# Side-chain recognition between a minibinder and a phospholipase D-like protein

The target was a phospholipase D-like domain-containing protein from Pseudomonadota, or possibly one domain of it.

Target sequence: MSFKTDNGGFKFKCEDAKMSYNASTWSTRLSQLAKTKGRVSILTSELPDPVYVLEVLSKRPRDIYIVTHVNARAAAEHIKAALPEVRIALHHDLGAKVLMVAPETVWIMSSDFGEKKHRIDSGVGFQSPEIYEQTVSELFERAWREALEIF

Starting minibinder, 83 residues: GNKGLREALKLLQSIHEDVKKMKNLKDAKKLRKKLKELQDRFFDAVEEGGDPDDKEFEEIFEKARKLSRKVEKGIKKFEKENS

Co-folded model of the target and the binder:
């Protein structure tokens, strides 16, 4: 079976890719946040634990962009009040759970930022500038353009 | 219905003229606070009745988004020029 007969998506190769099962947490994916210089772009449809999100992001709140769903507004406001440098926008129809760290890191995950541990979850990560640029331009930038930023 | 959404958008639209009237950085701070308050009212209306499959809902949301960005850009430009 080949994806050549499927018109959806884009075909790629990535030598540095990783699957994660039942051990994916956003804090693990962002464990090196204080040491990274690149822009961090986050899609998450919910923010069930804003205190957890604050703990993770407080290590370097500059240059972080989040799009979440309007239904997560209370949590988003909580995070924004505590970390005003974090840019947050609300989208009316967002279901993605994606972490993008410039210049080449992408994680696509089954769990939202702040989701409870102990769930059966999965994630796939890529270290690829091509995948990073594609994901930012096709997914994140669209979500950001369609979202209403909170201040 | 979208009545609440239309009313919230109209209130948000009223801020447009206030951007032109800023005289100092204190005015800019007040306008940021007003923008926040009006956006909160808009989000309240979305949460109470927004239907993402409704074409009018999407049009109203887009108008609110464009206006908010235009106002924020205007405030930011004023602050840069007067800092």
């Amino acid at each position: 079976m080949s994806f050549k007969t499927d018109n959806g998506g884009f075909k790629f190769k990535c030598e540095d890719a990783k699957m994660s099962y039942n051990a994916s947490t956003w804090s693990t994916r962002l464990s090196q946040l204080a040491k990274t210089k690149g822009r961090v772009s986050i899609l998450t449809s919910e923010l069930p634990d804003p205190v957890y999100v604050l703990e993770v992001l407080s290590k370097r709140p500059r240059d972080i962009y989040i799009v979440t769903h309007v239904n997560a507004r209370a949590a988003a406001e909580h995070i924004k009040a505590a970390l005003p440098e974090v840019r947050i926008a609300l989208h009316h129809d967002l279901g993605a759970k994606v972490l993008m760290v410039a210049p080449e890191t992408v994680w696509i995950m089954s769990s939202d930022f702040g989701e409870k541990k102990h769930r059966i979850d999965s994630g796939v990560g890529f270290q690829s500038p091509e995948i990073y640029e594609q994901t930012v331009s096709e997914l994140f930038e669209r979500a950001w353009r369609e979202a209403l930023e909170i201040f | 219905g979208n009545k609440g959404l239309r009313e919230a958008l109209k209130l948000l639209q009223s801020i447009h003229e206030d951007v032109k009237k800023m005289k100092n950085l204190k005015d800019a701070k007040k306008l940021r606070k007003k923008l926040k308050e009006l956006q909160d009212r808009f989000f309240d209306a979305v949460e109470e009745g927004g239907d993402p499959d409704d074409k009018e809902f999407e049009e109203i949301f887009e108008k609110a988004r464009k206006l908010s960005r235009k106002v924020e850009k205007g405030i930011k430009k004023f602050e840069k020029e007067n800092s």

The site comprised the target's C-terminal stretch, W144 to F151, together with V70 and H92 in loops, L90 on a strand, and the helical residues R73 and E77. The binder faced it with its second and third helices. All structures and binding effects were computed from modelled complexes, not measured. Each mutant was made from and compared with the baseline, the best design up to that point.

## The central surface and target R73

F61L+R65W was predicted to bind more weakly and was set aside. Binder F61 had rested against target V70, H92 and L148, while binder R65 had hydrogen-bonded to the backbone of target R145. The mutant could not be placed reliably, and neither substitution could be blamed alone.

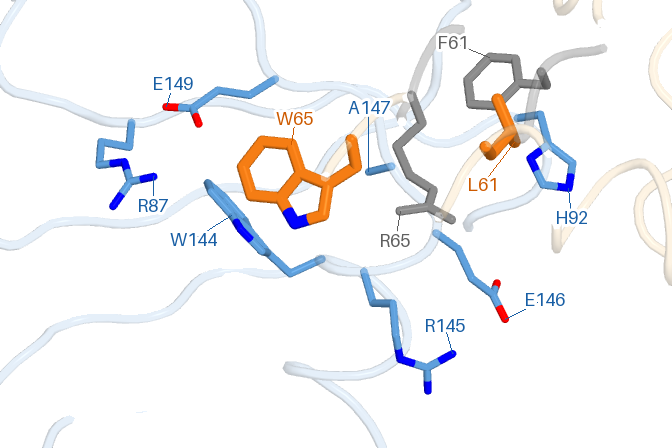
F61L+R65W is shown near target H92 and W144 to A147, with old side chains gray, new ones orange and target residues blue. Each close-up shows one of several predicted models, with close polar atoms joined by dashes; some don't hold up in repeat predictions, and the text doesn't count them.

D44W was expected to reduce affinity and was dropped. The aspartate had formed a salt bridge with target R73, whereas the tryptophan mutant had no dependable pose. Lost charge pairing or added bulk may have been responsible.

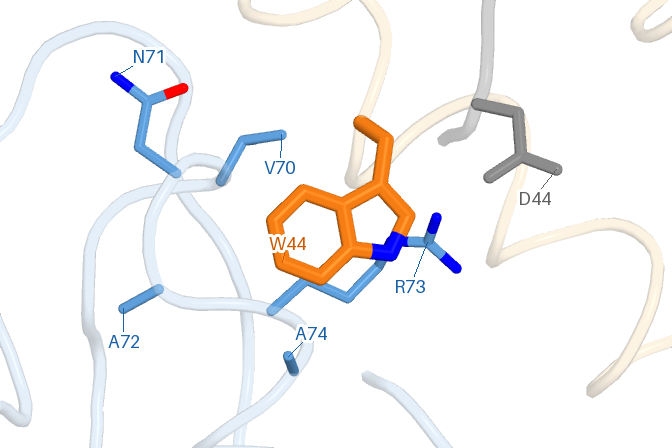
D44W is overlaid on the baseline pose beside target V70 to A74.

With F43E+F57N, computed binding went down, leaving the baseline unchanged. Binder F43 had contacted target V70, R73, L90, L148 and I150, and binder F57 had met target H92. The new contacts were uncertain. Burying a carboxylate among mostly nonpolar groups was a plausible cost, although F43E was not tested alone.

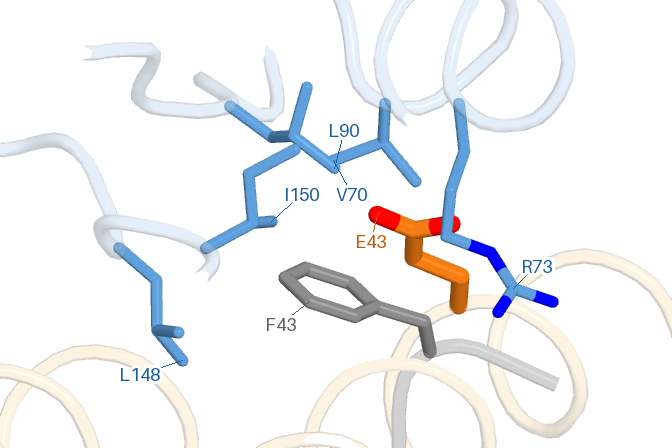
F43E is overlaid on the baseline pose among target V70, R73, L90, L148 and I150.

## Around target H92 and L148

E58L was predicted to bind more tightly and became the baseline. The glutamate had only grazed target H92, but leucine settled against it, suggesting that a nonpolar side chain covered the ring better. The gain came despite lost contacts elsewhere, including that of binder F57 with the same histidine.

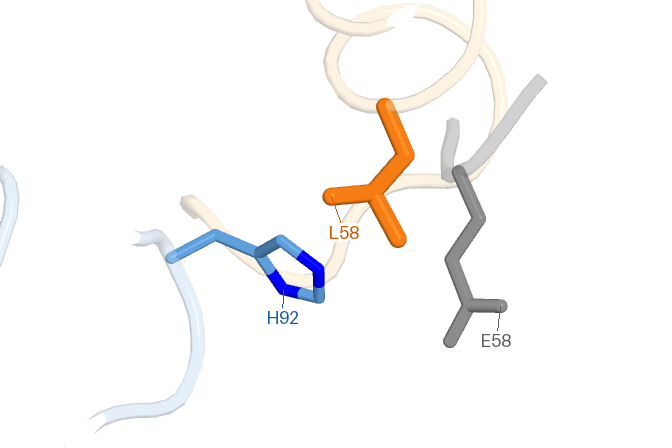
E58L is shown beside target H92.

F61R left computed binding about the same and was not kept. Phenylalanine had touched target A147 and L148, and arginine retained only the latter. The binder shifted, bringing its L35 and Q39 to target F151 while its K36 lost a salt bridge with target E77. These exchanges may have cancelled out.

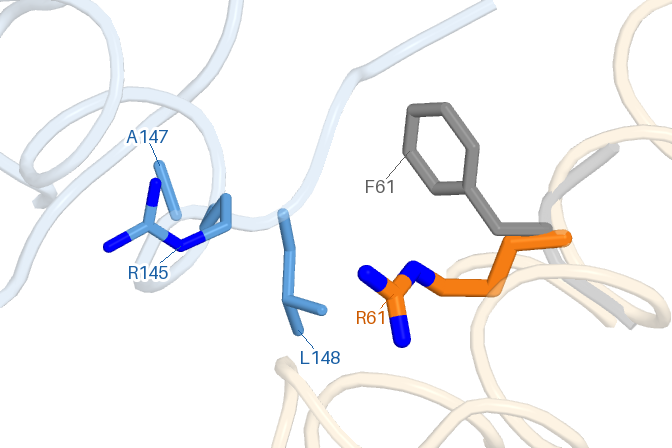
F61R is shown near target R145, A147 and L148, with the old binder overlaid on the new pose.

## Between target L90 and E77

L31Q+F43L was expected to enhance affinity, and both substitutions were carried forward. Binder position 31 made no persistent target contact before or after. Binder L43 kept the phenylalanine's contacts with target V70, R73 and L90 but not L148, and binder D40 gained a backbone hydrogen bond with target R73. The smaller side chain may have seated the helix better, though its contribution was not isolated.

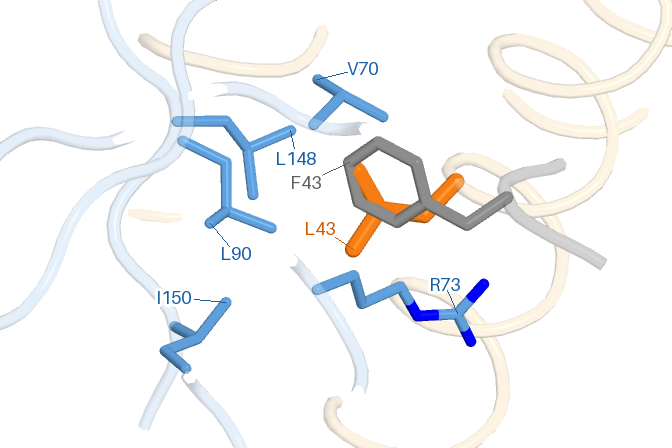
F43L is shown among target V70, R73, L90, L148 and I150.

K36R+L58R was predicted to be harmless but no better, so the baseline stood. Binder position 36 gave up its salt bridge with target E77 and merely brushed target F151. Binder R58 still lay against target H92, perhaps because arginine's hydrocarbon stem could stand in for leucine.

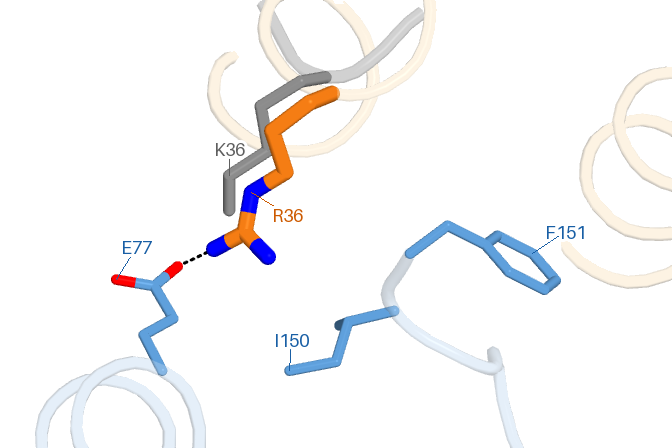
K36R is shown with target E77, I150 and F151.

## Along the target's C-terminal stretch

Computed binding went up with R65V, which was adopted. Arginine had lain along target R145 to A147, hydrogen-bonding to the R145 backbone; valine instead touched target E146 to L148. Binder R69 took over bonding to that backbone. The compact valine apparently supplied nonpolar contact while an arginine one turn away met the polar need.

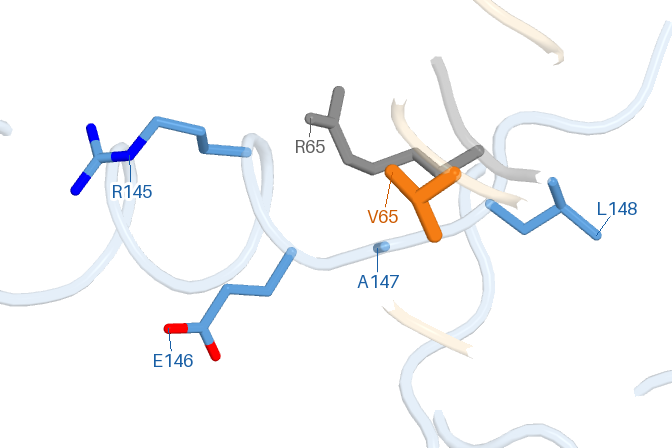
R65V is shown against target R145 to L148.

Q39I+D40E was predicted to be helpful and entered the baseline. Binder Q39 had touched target F151 and hydrogen-bonded to the target E149 backbone; isoleucine traded that bond for contact with target L148. Binder E40 lost the aspartate's salt bridge with target R73, kept the backbone hydrogen bond, and remained near the like-charged target E77. Binder L35 and K36 also gained contact with target F151. A fuller nonpolar cluster was a likely explanation, but the two substitutions were not separated.

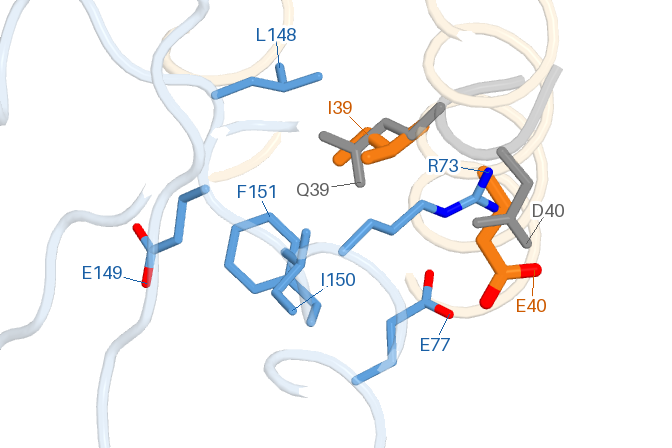
Q39I+D40E is shown with target R73, E77 and L148 to F151.

K36V was predicted to bind far more weakly and was discarded. Lysine had lain against target F151, which valine scarcely reached, and binder L35 and I39 lost that ring too. Length may have mattered, since the long arginine had been tolerated here, alongside L58R, on an earlier baseline.

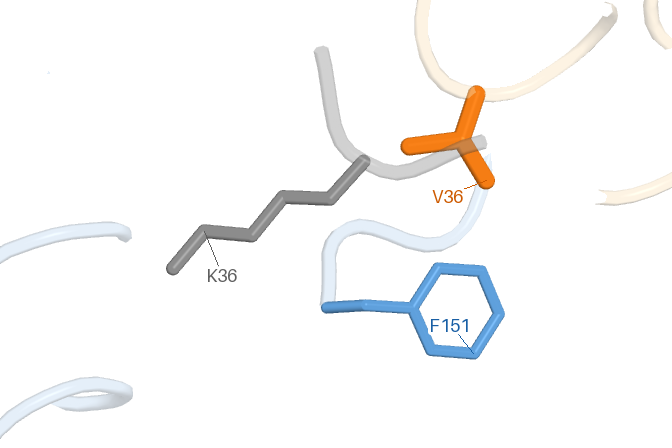
K36V is shown beside target F151.

E40Q made little difference to expected affinity and was not retained. Glutamine removed the like-charge pairing with target E77 and added hydrogen bonds to target R73 and E77. The seemingly better contacts did not explain the neutral result.

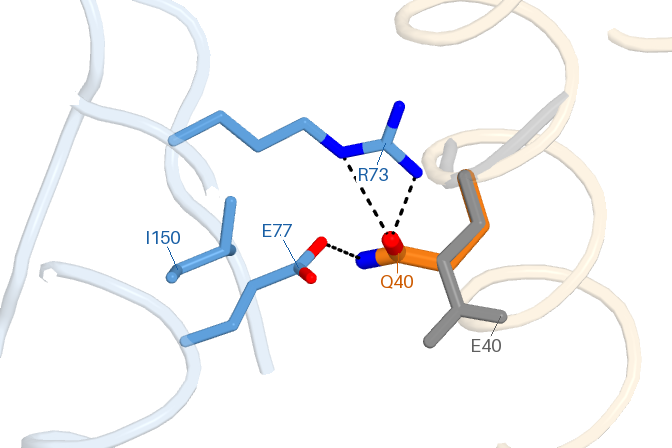
E40Q is shown with target R73, E77 and I150.

V65R+R69L was predicted to be harmful and was rejected. Binder R69 had hydrogen-bonded to the backbone of target W144, R145 and A147, whereas leucine only skimmed target F151. The restored R65 bonded to target R145 alone, and binder L35, K36 and I39 all lost target F151. Position 69 seemed the better place for an arginine, consistent with the R65V result.

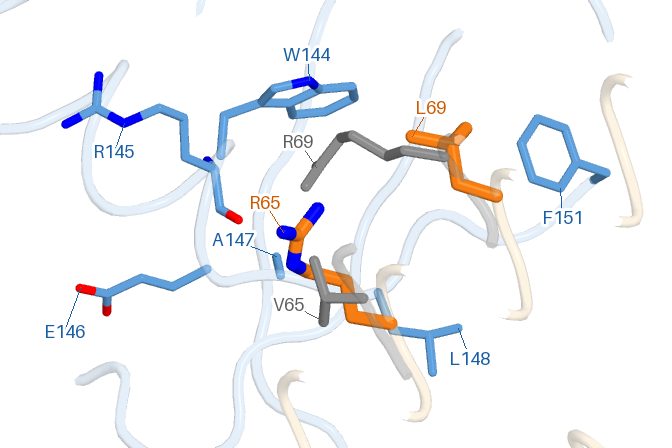
V65R+R69L is shown along target W144 to L148 and F151.

## The third helix opposite target V70 and H92

Computed binding fell sharply with F61Y, which was not kept. Phenylalanine had fitted among target V70, H92 and L148, but the tyrosine mutant gave no trustworthy arrangement. Its rigidly held hydroxyl may have lacked room or a partner. Polarity alone was an unlikely cause, because the flexible arginine had been accommodated earlier with a shift in pose.

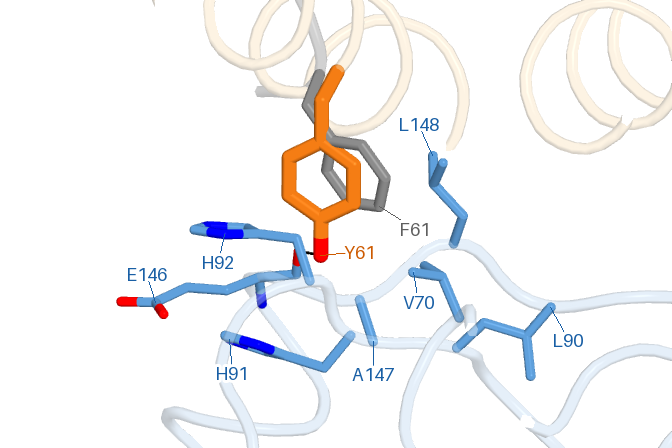
F61Y is shown among target V70, L90 to H92 and E146 to L148.

L58N+S68Y was expected to reduce affinity greatly and was set aside. Binder L58 had leaned on target H92, and binder S68 had made only marginal contact with target L148. With no reliable model of the mutant complex, the loss of a nonpolar contact could not be distinguished from crowding by tyrosine.

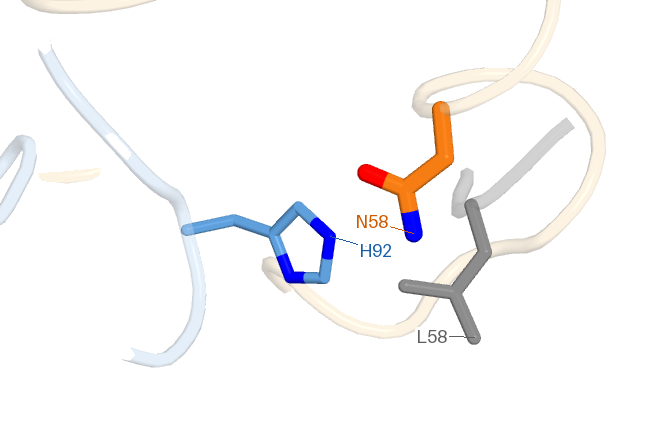
L58N is overlaid on the baseline pose beside target H92.

## The surroundings of target L148 and F151

I39L was predicted to bind more weakly, so isoleucine stayed. Both isomers touched target L148 and F151, and the contacts did not account for the difference. A finer preference for side-chain shape was possible.

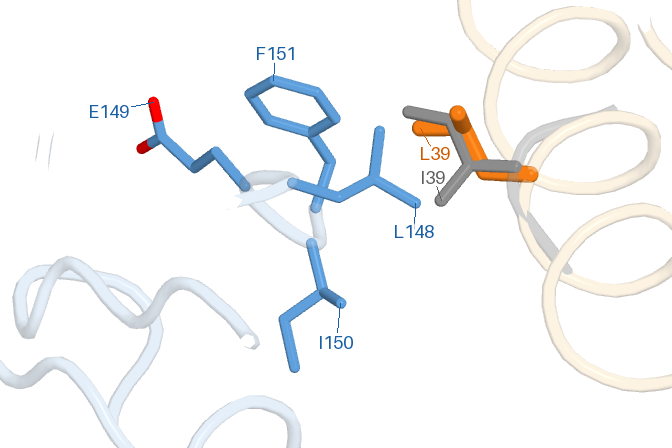
I39L is shown against target L148 to F151.

L43P was predicted to be very harmful and was dropped. Leucine had nestled against target R73, L90 and L148, while the mutant's position was uncertain. Proline lacks a backbone amide hydrogen and probably distorted the second helix, besides removing those contacts.

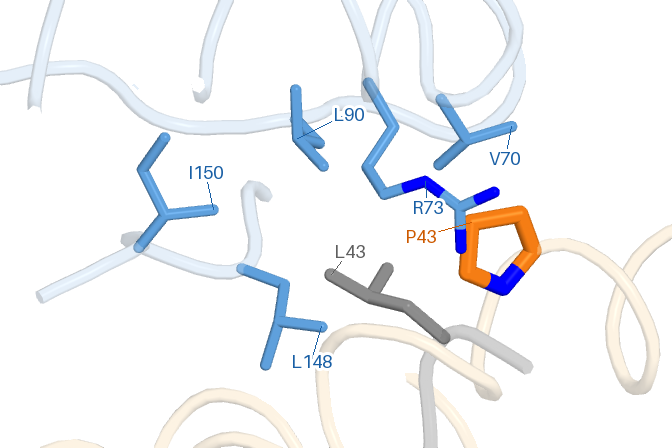
L43P is shown among target V70, R73, L90, L148 and I150.

With E72G, computed binding dropped steeply, and the baseline was retained. Glutamate had flanked target F151, but glycine made no lasting contact. Binder L35 and I39 also lost that ring, and binder E40 lost its backbone hydrogen bond with target R73. Glycine may have opened the cluster, loosened the third helix, or both.

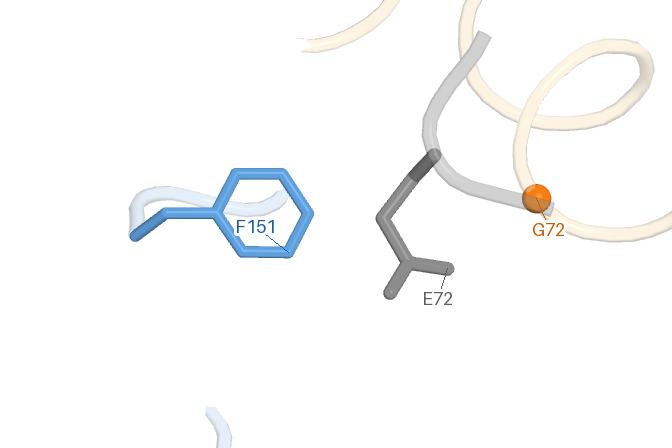
E72G is shown beside target F151.

## The interface as a whole

The best design was L31Q+Q39I+D40E+F43L+E58L+R65V. It was predicted to bind far more tightly than the starting design, with a confidently modelled interface.

Final sequence: GNKGLREALKLLQSIHEDVKKMKNLKDAKKQRKKLKELIERFLDAVEEGGDPDDKEFLEIFEKAVKLSRKVEKGIKKFEKENS

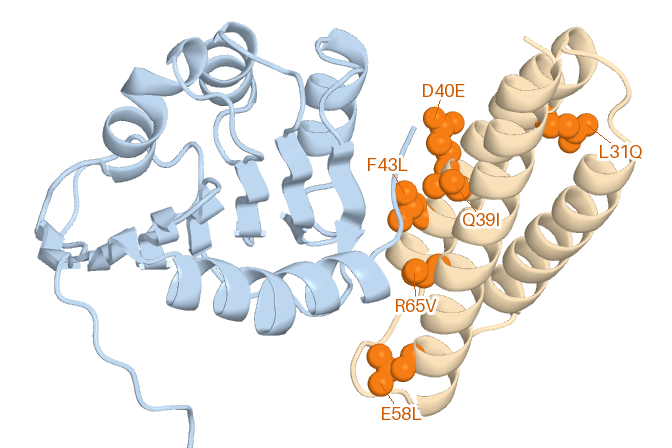
The whole final complex is shown with the target pale blue, the binder pale orange and side chains that differ from the start as orange spheres.

The predictions favored a nonpolar binder face with closely specified shapes: leucine at 43 against target R73, L90 and L148, leucine at 58 against target H92, phenylalanine at 61 among target V70, H92 and L148, and valine at 65 along the target's C-terminal stretch. They also favored surrounding target F151 with binder L35, I39 and the long side chains of K36 and E72.

On the polar side, the preferred design paired its acidic D44 and E47 with target R73 and offered its R69 to the target backbone. Binder position 40 accepted glutamate or glutamine about equally.

The predictions argued most strongly against valine at binder position 36, proline at 43, tyrosine at 61, glycine at 72 and the pair L58N+S68Y. Leucine at 39 and tryptophan at 44 were also disfavored, as were F61L+R65W, F43E+F57N and V65R+R69L.